# Editing a minibinder against a stress-response A/B barrel protein

The target is a stress-response A/B barrel domain-containing protein from Marchantiales.

Target sequence: MATGVSMESNALRHIVMIKVADKENIVKMLQKLEILGEGIPGVQWNTFTVNTDIGLIETNYDMVLTIDFPDKKNFFEYQTHPVHVALVEASTPLIASFSVIEFYLAPKQ

Starting binder: GRIIITLAEGQSPNDPIYKKAREIAEKEAKEMEENEEEDAVKRKRVKDPNGKIYKVKFVFVDGPNYFAVNIEIEPE

This is the structural model for those sequences.
Amino acid sequence: MATGVSMESNALRHIVMIKVADKENIVKMLQKLEILGEGIPGVQWNTFTVNTDIGLIETNYDMVLTIDFPDKKNFFEYQTHPVHVALVEASTPLIASFSVIEFYLAPKQ
Amino acid sequence: GRIIITLAEGQSPNDPIYKKAREIAEKEAKEMEENEEEDAVKRKRVKDPNGKIYKVKFVFVDGPNYFAVNIEIEPE
Repeated sequence: MATGVSMESNALRHIVMIKVADKENIVKMLQKLEILGEGIPGVQWNTFTVNTDIGLIETNYDMVLTIDFPDKKNFFEYQTHPVHVALVEASTPLIASFSVIEFYLAPKQ
Repeated sequence: GRIIITLAEGQSPNDPIYKKAREIAEKEAKEMEENEEEDAVKRKRVKDPNGKIYKVKFVFVDGPNYFAVNIEIEPE
């Protein structure tokens, strides 16, 4: 239902599904995402998870990154952070395609 | 190449530990480029000019345009 106007930011979930350019790239992509998951200074997240597809359907994406940010400010700081940008640029040749979505999570009680 | 260094917390560049950690990060990044080491997390005990020892986490990411290094002082 409608909520009153609030200056408070909502937590959001950022999901990236990745199809690698070559299956051999999955291991290297996992290593890069694990490095990213060690943290970015000045950027906070509540959760950072990476999972690989179990291979039941060949046309599925190969892996998924899920990050829960406490607010959109942290999301944008992540997106523009030099560590994240460097990792994204280094990852480009490893990726055939990706899909991205962000959505707000329900407020915590 | 070019090296970009960031701090955890977005905090004081005046802190003596930061100056020492930055020197280490620059030397390590150059050594990593020479050895073709791309990305790493490295933890070191670092002494500031006053002799105080900190646990410092370095996150190194080798990008095509620059080497990014993130510095975080970890709690004891």

All structures and effects here are computed, not measured, with each outcome drawn from a comparison of predicted interfaces.

## Valine 41 to glycine

Valine 41 to glycine gives weaker predicted binding than the parent sequence, meaning the best design so far, here the starting binder. The edit removes a side chain from the binder's second strand, where glycine is generally less at home than valine. Neither version docks reliably, so contacts cannot explain the loss.

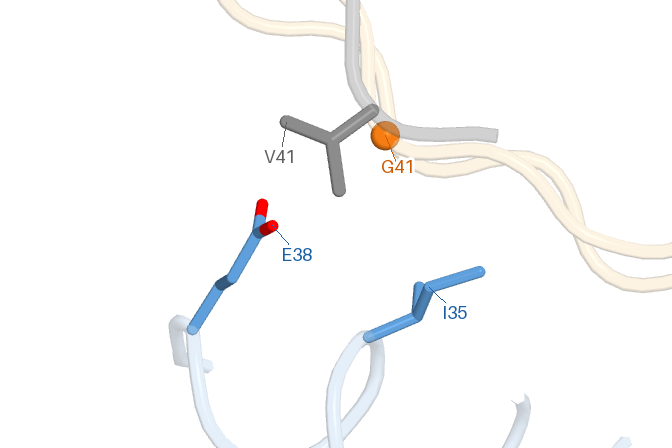
Valine 41 to glycine near target Ile35 and Glu38, with the old side chain gray, the new one orange and target residues blue. Each close-up shows one of several predicted models, with close polar atoms joined by dashes; the discussion ignores those that don't recur across predictions.

## Threonine 6 to isoleucine

The model says threonine 6 to isoleucine weakens the interface. This first-strand position keeps its branched shape and loses its hydroxyl, but the binder's placement remains uncertain.

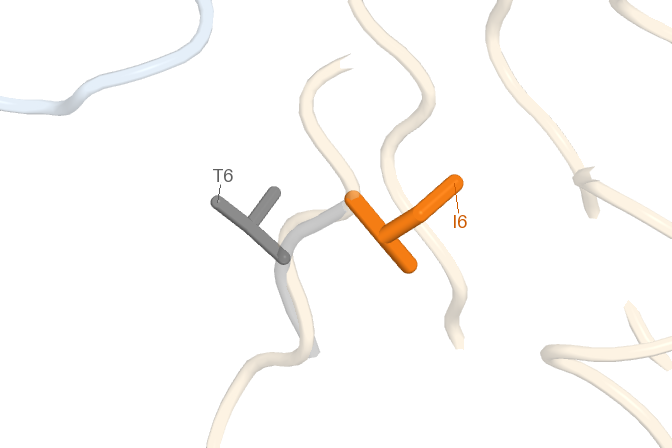
Threonine 6 to isoleucine, with the old binder overlaid on the new pose and no target residue in range.

## Threonine 6 to phenylalanine, tyrosine 66 to histidine

After these edits, the target is expected to be bound worse than by the parent sequence. The first strand gains an aromatic ring and the fourth takes a smaller one, with no dependable complex to interpret.

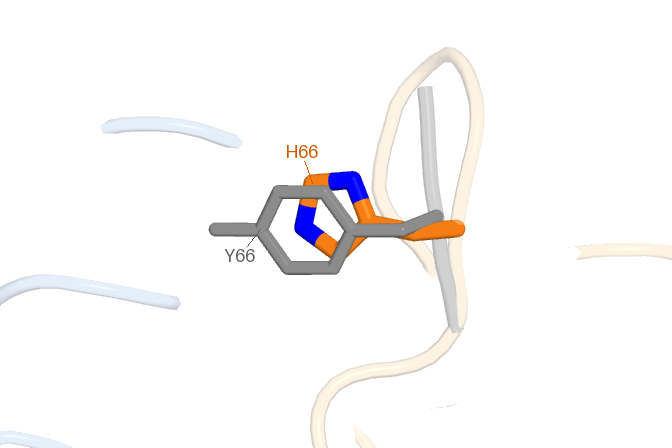
Tyrosine 66 to histidine, with the old binder overlaid on the new pose and no target residue nearby.

## Threonine 6 to histidine, alanine 8 to tyrosine, glutamate 38 to aspartate, arginine 43 to asparagine

Against the parent sequence, this candidate is predicted to be weaker. It adds rings to the first strand and the following loop, shortens a loop acid and removes a second-strand positive charge. Docking stays unresolved, as does the cause.

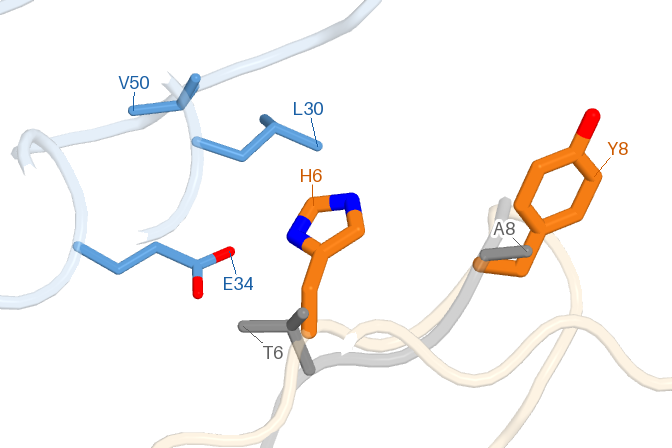
Threonine 6 to histidine and alanine 8 to tyrosine near target Leu30, Glu34 and Val50, with the old binder overlaid on the new pose.

## Isoleucine 4 to valine, glutamate 38 to glutamine, aspartate 39 to leucine, tyrosine 66 to arginine

The model says these edits weaken the interface. They trim a first-strand side chain, remove neighboring acids at the start of the second strand and put a positive charge on the fourth. Again, no trustworthy contacts emerge.

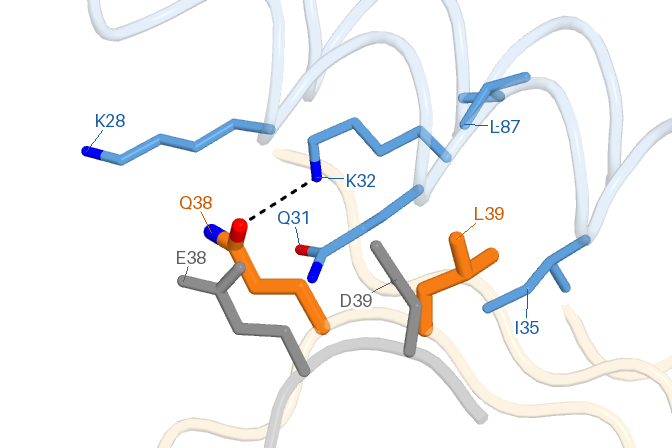
Aspartate 39 to leucine and glutamate 38 to glutamine near target Lys28, Gln31, Lys32, Ile35 and Leu87.

## Isoleucine 4 to valine, valine 61 to methionine

Following isoleucine 4 to valine and valine 61 to methionine, the target should be bound better, according to the prediction. The binder now settles into a definite position. Its Val4 rests on target Pro82, while Met61, on the third strand, reaches target Ile35, Leu36, Val83, Ala86 and Leu87.

A flexible, nonpolar methionine plausibly suits this hydrophobic patch, although the two edits cannot be credited separately. This candidate becomes the parent sequence.

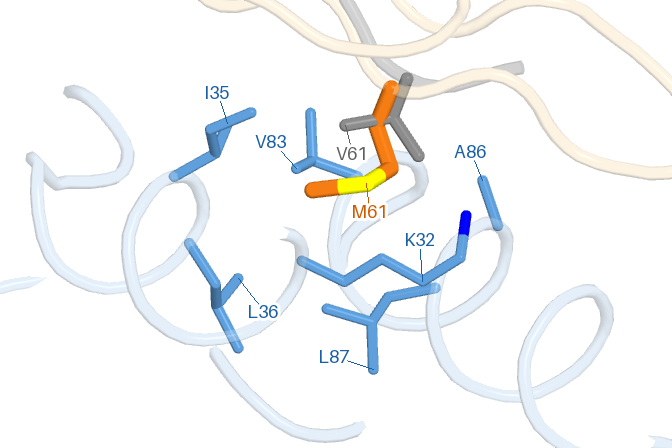
Valine 61 to methionine among target Lys32, Ile35, Leu36, Val83, Ala86 and Leu87.

## Valine 59 to serine, asparagine 65 to tyrosine

Compared with the parent sequence, this pair is far weaker in the model. Binder Val59, on the third strand, previously grazed target Ile35, Gly39 and Val83, and loop residue Asn65 hydrogen-bonded to target Glu89. The candidate no longer docks reliably. A hydroxyl facing nonpolar surface could be responsible, as could a bulky ring replacing the amide.

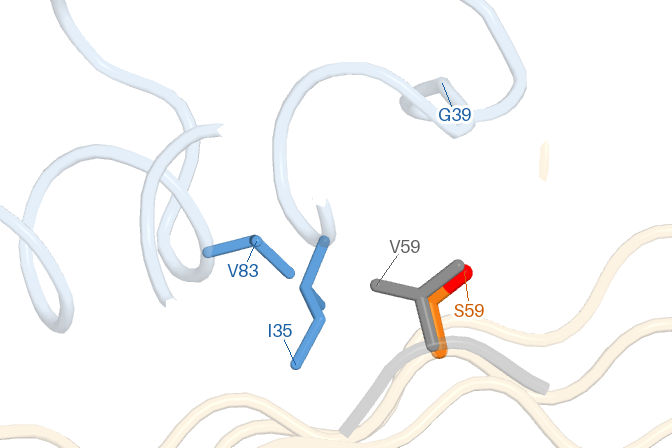
Valine 59 to serine near target Ile35, Gly39 and Val83, with the candidate overlaid on the earlier pose.

## Aspartate 39 to valine, methionine 61 to valine, proline 64 to lysine, tyrosine 66 to leucine

The model says these edits strengthen the interface. Binder position 39 trades a salt bridge with target Lys32 for packing against Gln31 and Ile35. Restored Val61 covers less than methionine, keeping target Ala86 and Leu87. In the binder's loop, Lys64 only brushes target Glu89, whereas proline lay against Glu89 and Ala90.

Binder Leu66 gives up tyrosine's hydrogen bond to the target Pro82 backbone, but keeps the packing on Pro82 and Ala86, adds Val85 and bonds to Glu89 through its own backbone. Binder Asn65 likewise switches to a backbone hydrogen bond with Glu89.

Elsewhere, binder Ala68 meets target Pro82, binder Lys57 forms a salt bridge with target Glu38, and the binder's own Glu38 loses one with target Lys28. A closer fit along the target's helices may explain the gain, though no edit is isolated. All four are carried forward.

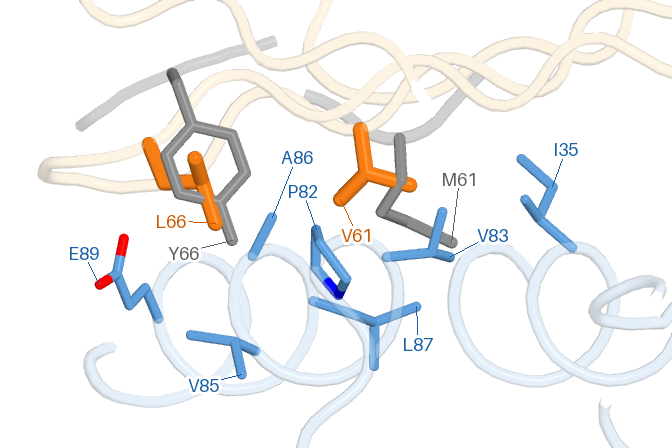
Methionine 61 to valine and tyrosine 66 to leucine beside target Ile35, Pro82, Val83, Val85, Ala86, Leu87 and Glu89.

## Glutamate 9 to leucine, glutamate 38 to aspartate

With these two loop edits, the target is expected to be bound worse than by the parent sequence. Binder Leu9 skims target Pro41 and Gly42 just as glutamate did. Binder Asp38 keeps the salt bridge to target Lys32, which binder Val39 now also touches. These contacts do not explain the decline.

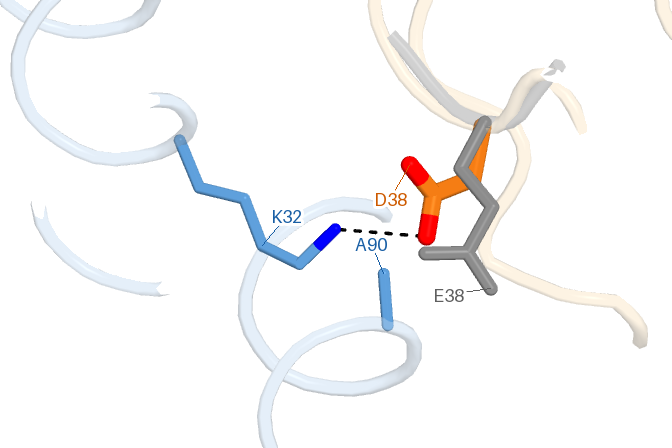
Glutamate 38 to aspartate near target Lys32 and Ala90.

## Asparagine 70 to alanine

Asparagine 70 to alanine is predicted to bind far more strongly than the parent sequence. Both side chains sit on the binder's fourth strand against Pro41, in a target loop. With alanine there, binder Val59 also reaches Pro41, while binder Lys57 loses its salt bridge to target Glu38.

A proline ring offers no hydrogen-bonding partner for an amide, so a small methyl group probably lets the strands lie closer without burying polar atoms. That apparently outweighs the lost charge pair, and Ala70 joins the parent sequence.

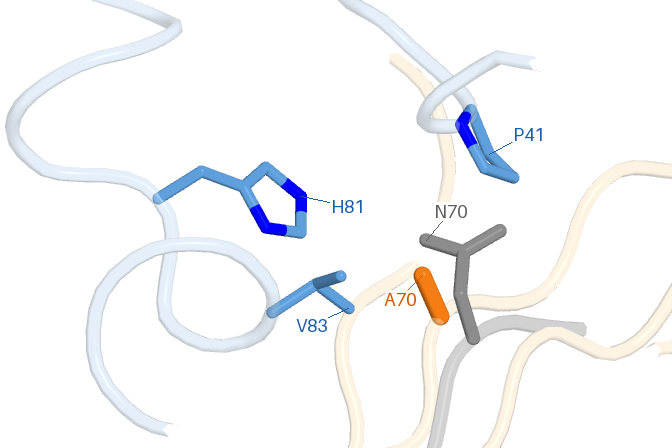
Asparagine 70 to alanine beside target Pro41, His81 and Val83.

## Valine 41 to serine, glycine 63 to tyrosine, alanine 70 to leucine, glutamate 72 to asparagine

The model says this combination greatly weakens the interface. In the parent sequence, binder Val41 lies on target Ile35, Ala70 and Glu72 lie on target Pro41, and loop residue Gly63 passes close to target Ala86, Glu89 and Ala90. The candidate has no settled placement. Crowding from tyrosine or leucine is plausible, as is the loss of valine's nonpolar contact.

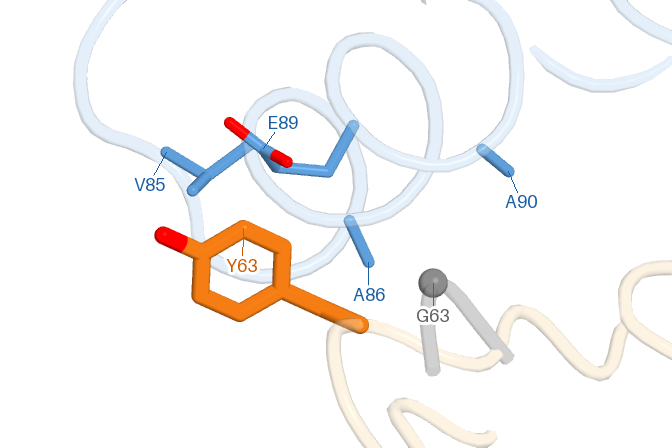
Glycine 63 to tyrosine near target Val85, Ala86, Glu89 and Ala90.

## Alanine 70 to serine

Following alanine 70 to serine, the target is predicted to be bound worse. Serine still sits against target Pro41, but binder Val4 loses contact with target Pro82. Since alanine outperforms both serine and asparagine, the position seems to prefer a side chain that is nonpolar as well as small.

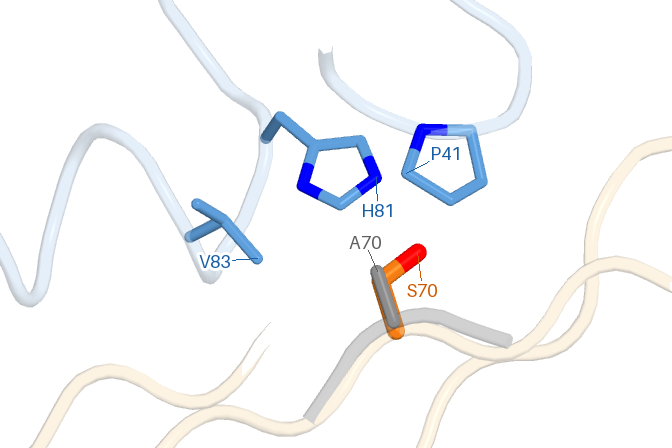
Alanine 70 to serine beside target Pro41, His81 and Val83.

## Valine 4 to isoleucine

Valine 4 to isoleucine is about equivalent to the parent sequence in predicted binding. Either branched side chain rests on target Pro82, so the extra carbon appears to matter little. This hints that methionine drove the earlier paired gain, though in a different background. Val4 stays.

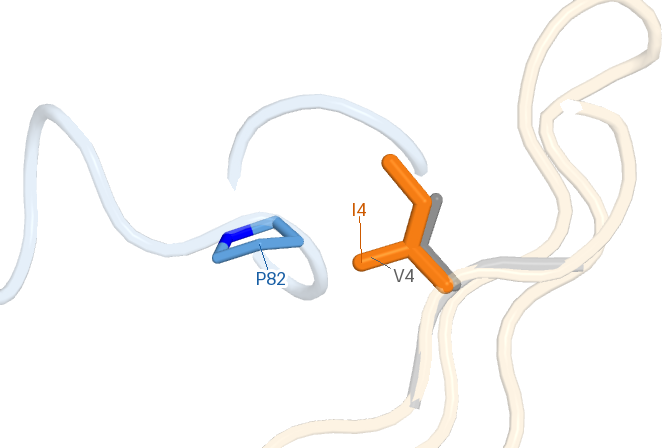
Valine 4 to isoleucine beside target Pro82.

## Valine 39 to asparagine, aspartate 62 to asparagine, asparagine 65 to lysine, leucine 66 to lysine

The model says these edits weaken the interface sharply. The binder shifts, and its position 39 leaves target Ile35 to graze Lys32. Its position 62 exchanges a faint contact with target Ala90 for one with Ala86.

Binder Lys65 holds no lasting contact, where asparagine packed against target Glu89 and hydrogen-bonded to it. Binder Lys66 merely brushes target Ala86, giving up leucine's packing and backbone bond. Moving off relieves a possible repulsion between binder Glu9 and target Glu77, but the lost contacts likely matter more. Adding lysines near an acid does not guarantee a salt bridge.

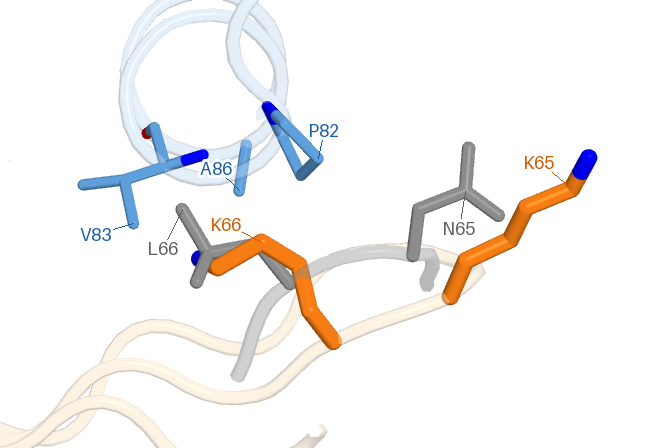
Leucine 66 to lysine and asparagine 65 to lysine near target Pro82, Val83 and Ala86, with the old binder overlaid on the new pose.

## Threonine 6 to isoleucine, glutamate 38 to tyrosine

After these edits, the target is expected to be bound worse than by the parent sequence. Binder Ile6 keeps threonine's contact with target Pro82 and adds His81. Binder Tyr38 lies against target Lys32 but cannot form glutamate's salt bridge. Binder Val39 and Val61 also pick up target Lys32 and Val83, respectively.

The added packing may not repay the lost charge pair, although Ile6, which also lowered the starting binder's prediction, could share the blame.

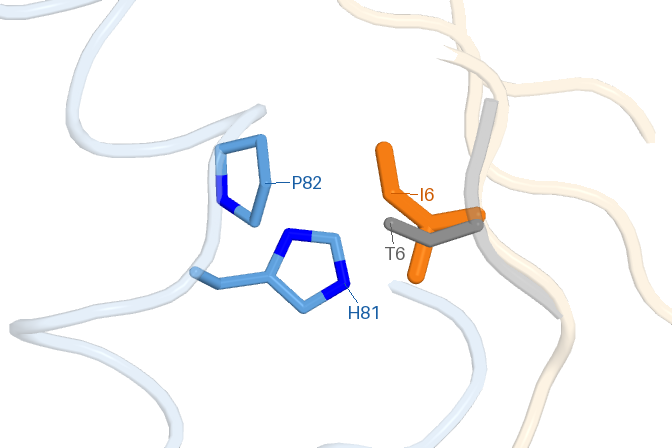
Threonine 6 to isoleucine beside target His81 and Pro82.

## Aspartate 62 to tryptophan, glycine 63 to methionine

Relative to the parent sequence, this pair is modelled as far weaker. Binder Asp62 ends the third strand just touching target Ala90, and Gly63 skims target Ala86, Glu89 and Ala90. With the larger residues, reliable docking disappears. They may crowd the target helix or distort a turn that depends on glycine's flexibility.

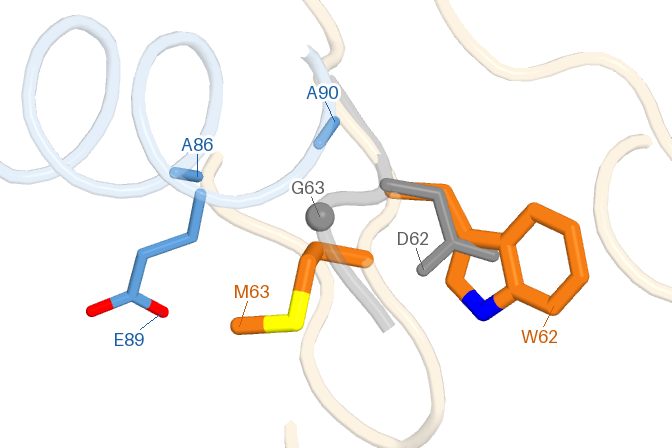
Glycine 63 to methionine and aspartate 62 to tryptophan near target Ala86, Glu89 and Ala90.

## Isoleucine 71 to tyrosine

The model says isoleucine 71 to tyrosine severely weakens the interface. Binder Ile71 has only marginal contact with target Pro41, yet replacing it leaves the complex uncertain. Strand side chains alternate in direction, and binder residues 70 and 72 face the target, so residue 71 probably points inward, where tyrosine could disrupt the fold.

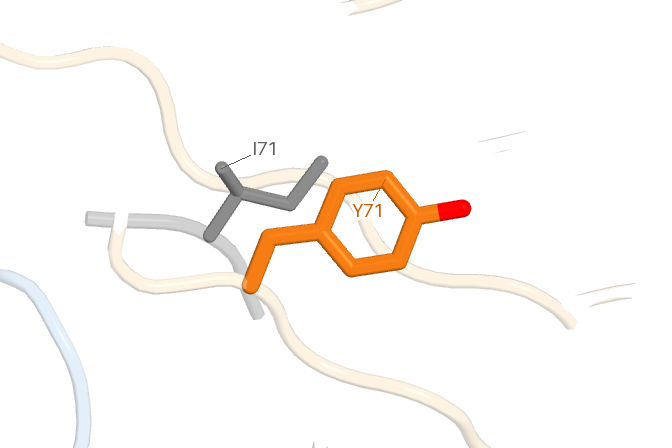
Isoleucine 71 to tyrosine, with no target residue close enough to show.

## Aspartate 62 to serine, alanine 70 to serine

Following these edits, the target is predicted to be bound far worse. Binder Ser62 lightly touches target Ala86 as well as Ala90. Binder Ser70 stays against target Pro41 and hydrogen-bonds to its backbone, while binder Lys64 gains a backbone bond to target Glu89.

The new bonds do not explain the drop. It exceeds that of Ser70 alone, suggesting that Asp62 matters, perhaps by stabilizing the binder's turn.

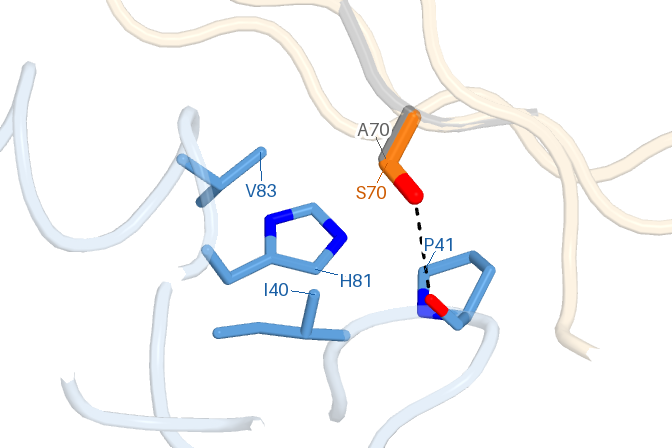
Alanine 70 to serine near target Ile40, Pro41, His81 and Val83.

## The resulting design

The best design comes from asparagine 70 to alanine, and also carries isoleucine 4 to valine, aspartate 39 to valine, proline 64 to lysine and tyrosine 66 to leucine. Its interface is confidently modelled, and its predicted binding far exceeds the starting binder's.

Final binder: GRIVITLAEGQSPNDPIYKKAREIAEKEAKEMEENEEEVAVKRKRVKDPNGKIYKVKFVFVDGKNLFAVAIEIEPE

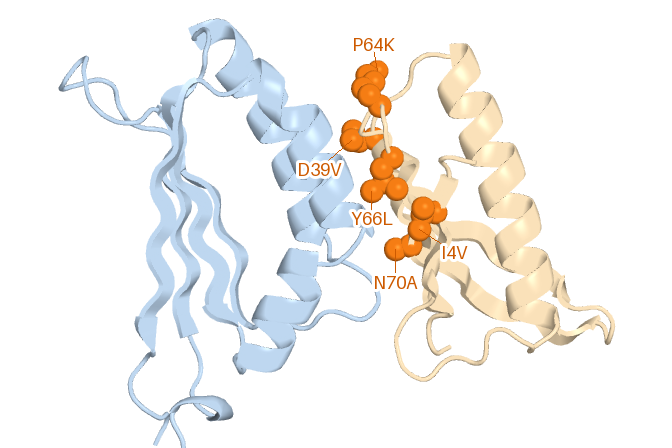
The whole final complex, with the target pale blue, the binder pale orange and side chains that differ from the start as orange spheres.

## What this target wants from a binder

The predictions favor a sheet of compact, mostly nonpolar side chains laid across the target's helices and its Pro41 loop. The clearest preference is alanine at binder position 70, against target Pro41, with binder Ala8, Val59 and Glu72 around it. Binder Val4 (or isoleucine), Thr6, Leu66 and Ala68 cover target Pro82. Binder Val59, Val61 and Leu66 extend over target Val83, Val85, Ala86 and Leu87, while binder Val39 and Val41 cover target Ile35.

Polar contacts complete the modelled interface. Binder Glu38 pairs with target Lys32, binder Arg43 and Lys57 engage target Glu38, and binder Asn65 and the Leu66 backbone hydrogen-bond to target Glu89.

The predictions disfavor polar side chains at binder position 70 and tyrosine at 71. Less certainly, because those edits came in groups, they disfavor replacing Asp62, enlarging Gly63, and putting polar or charged residues at binder positions 39, 41, 59 and 66.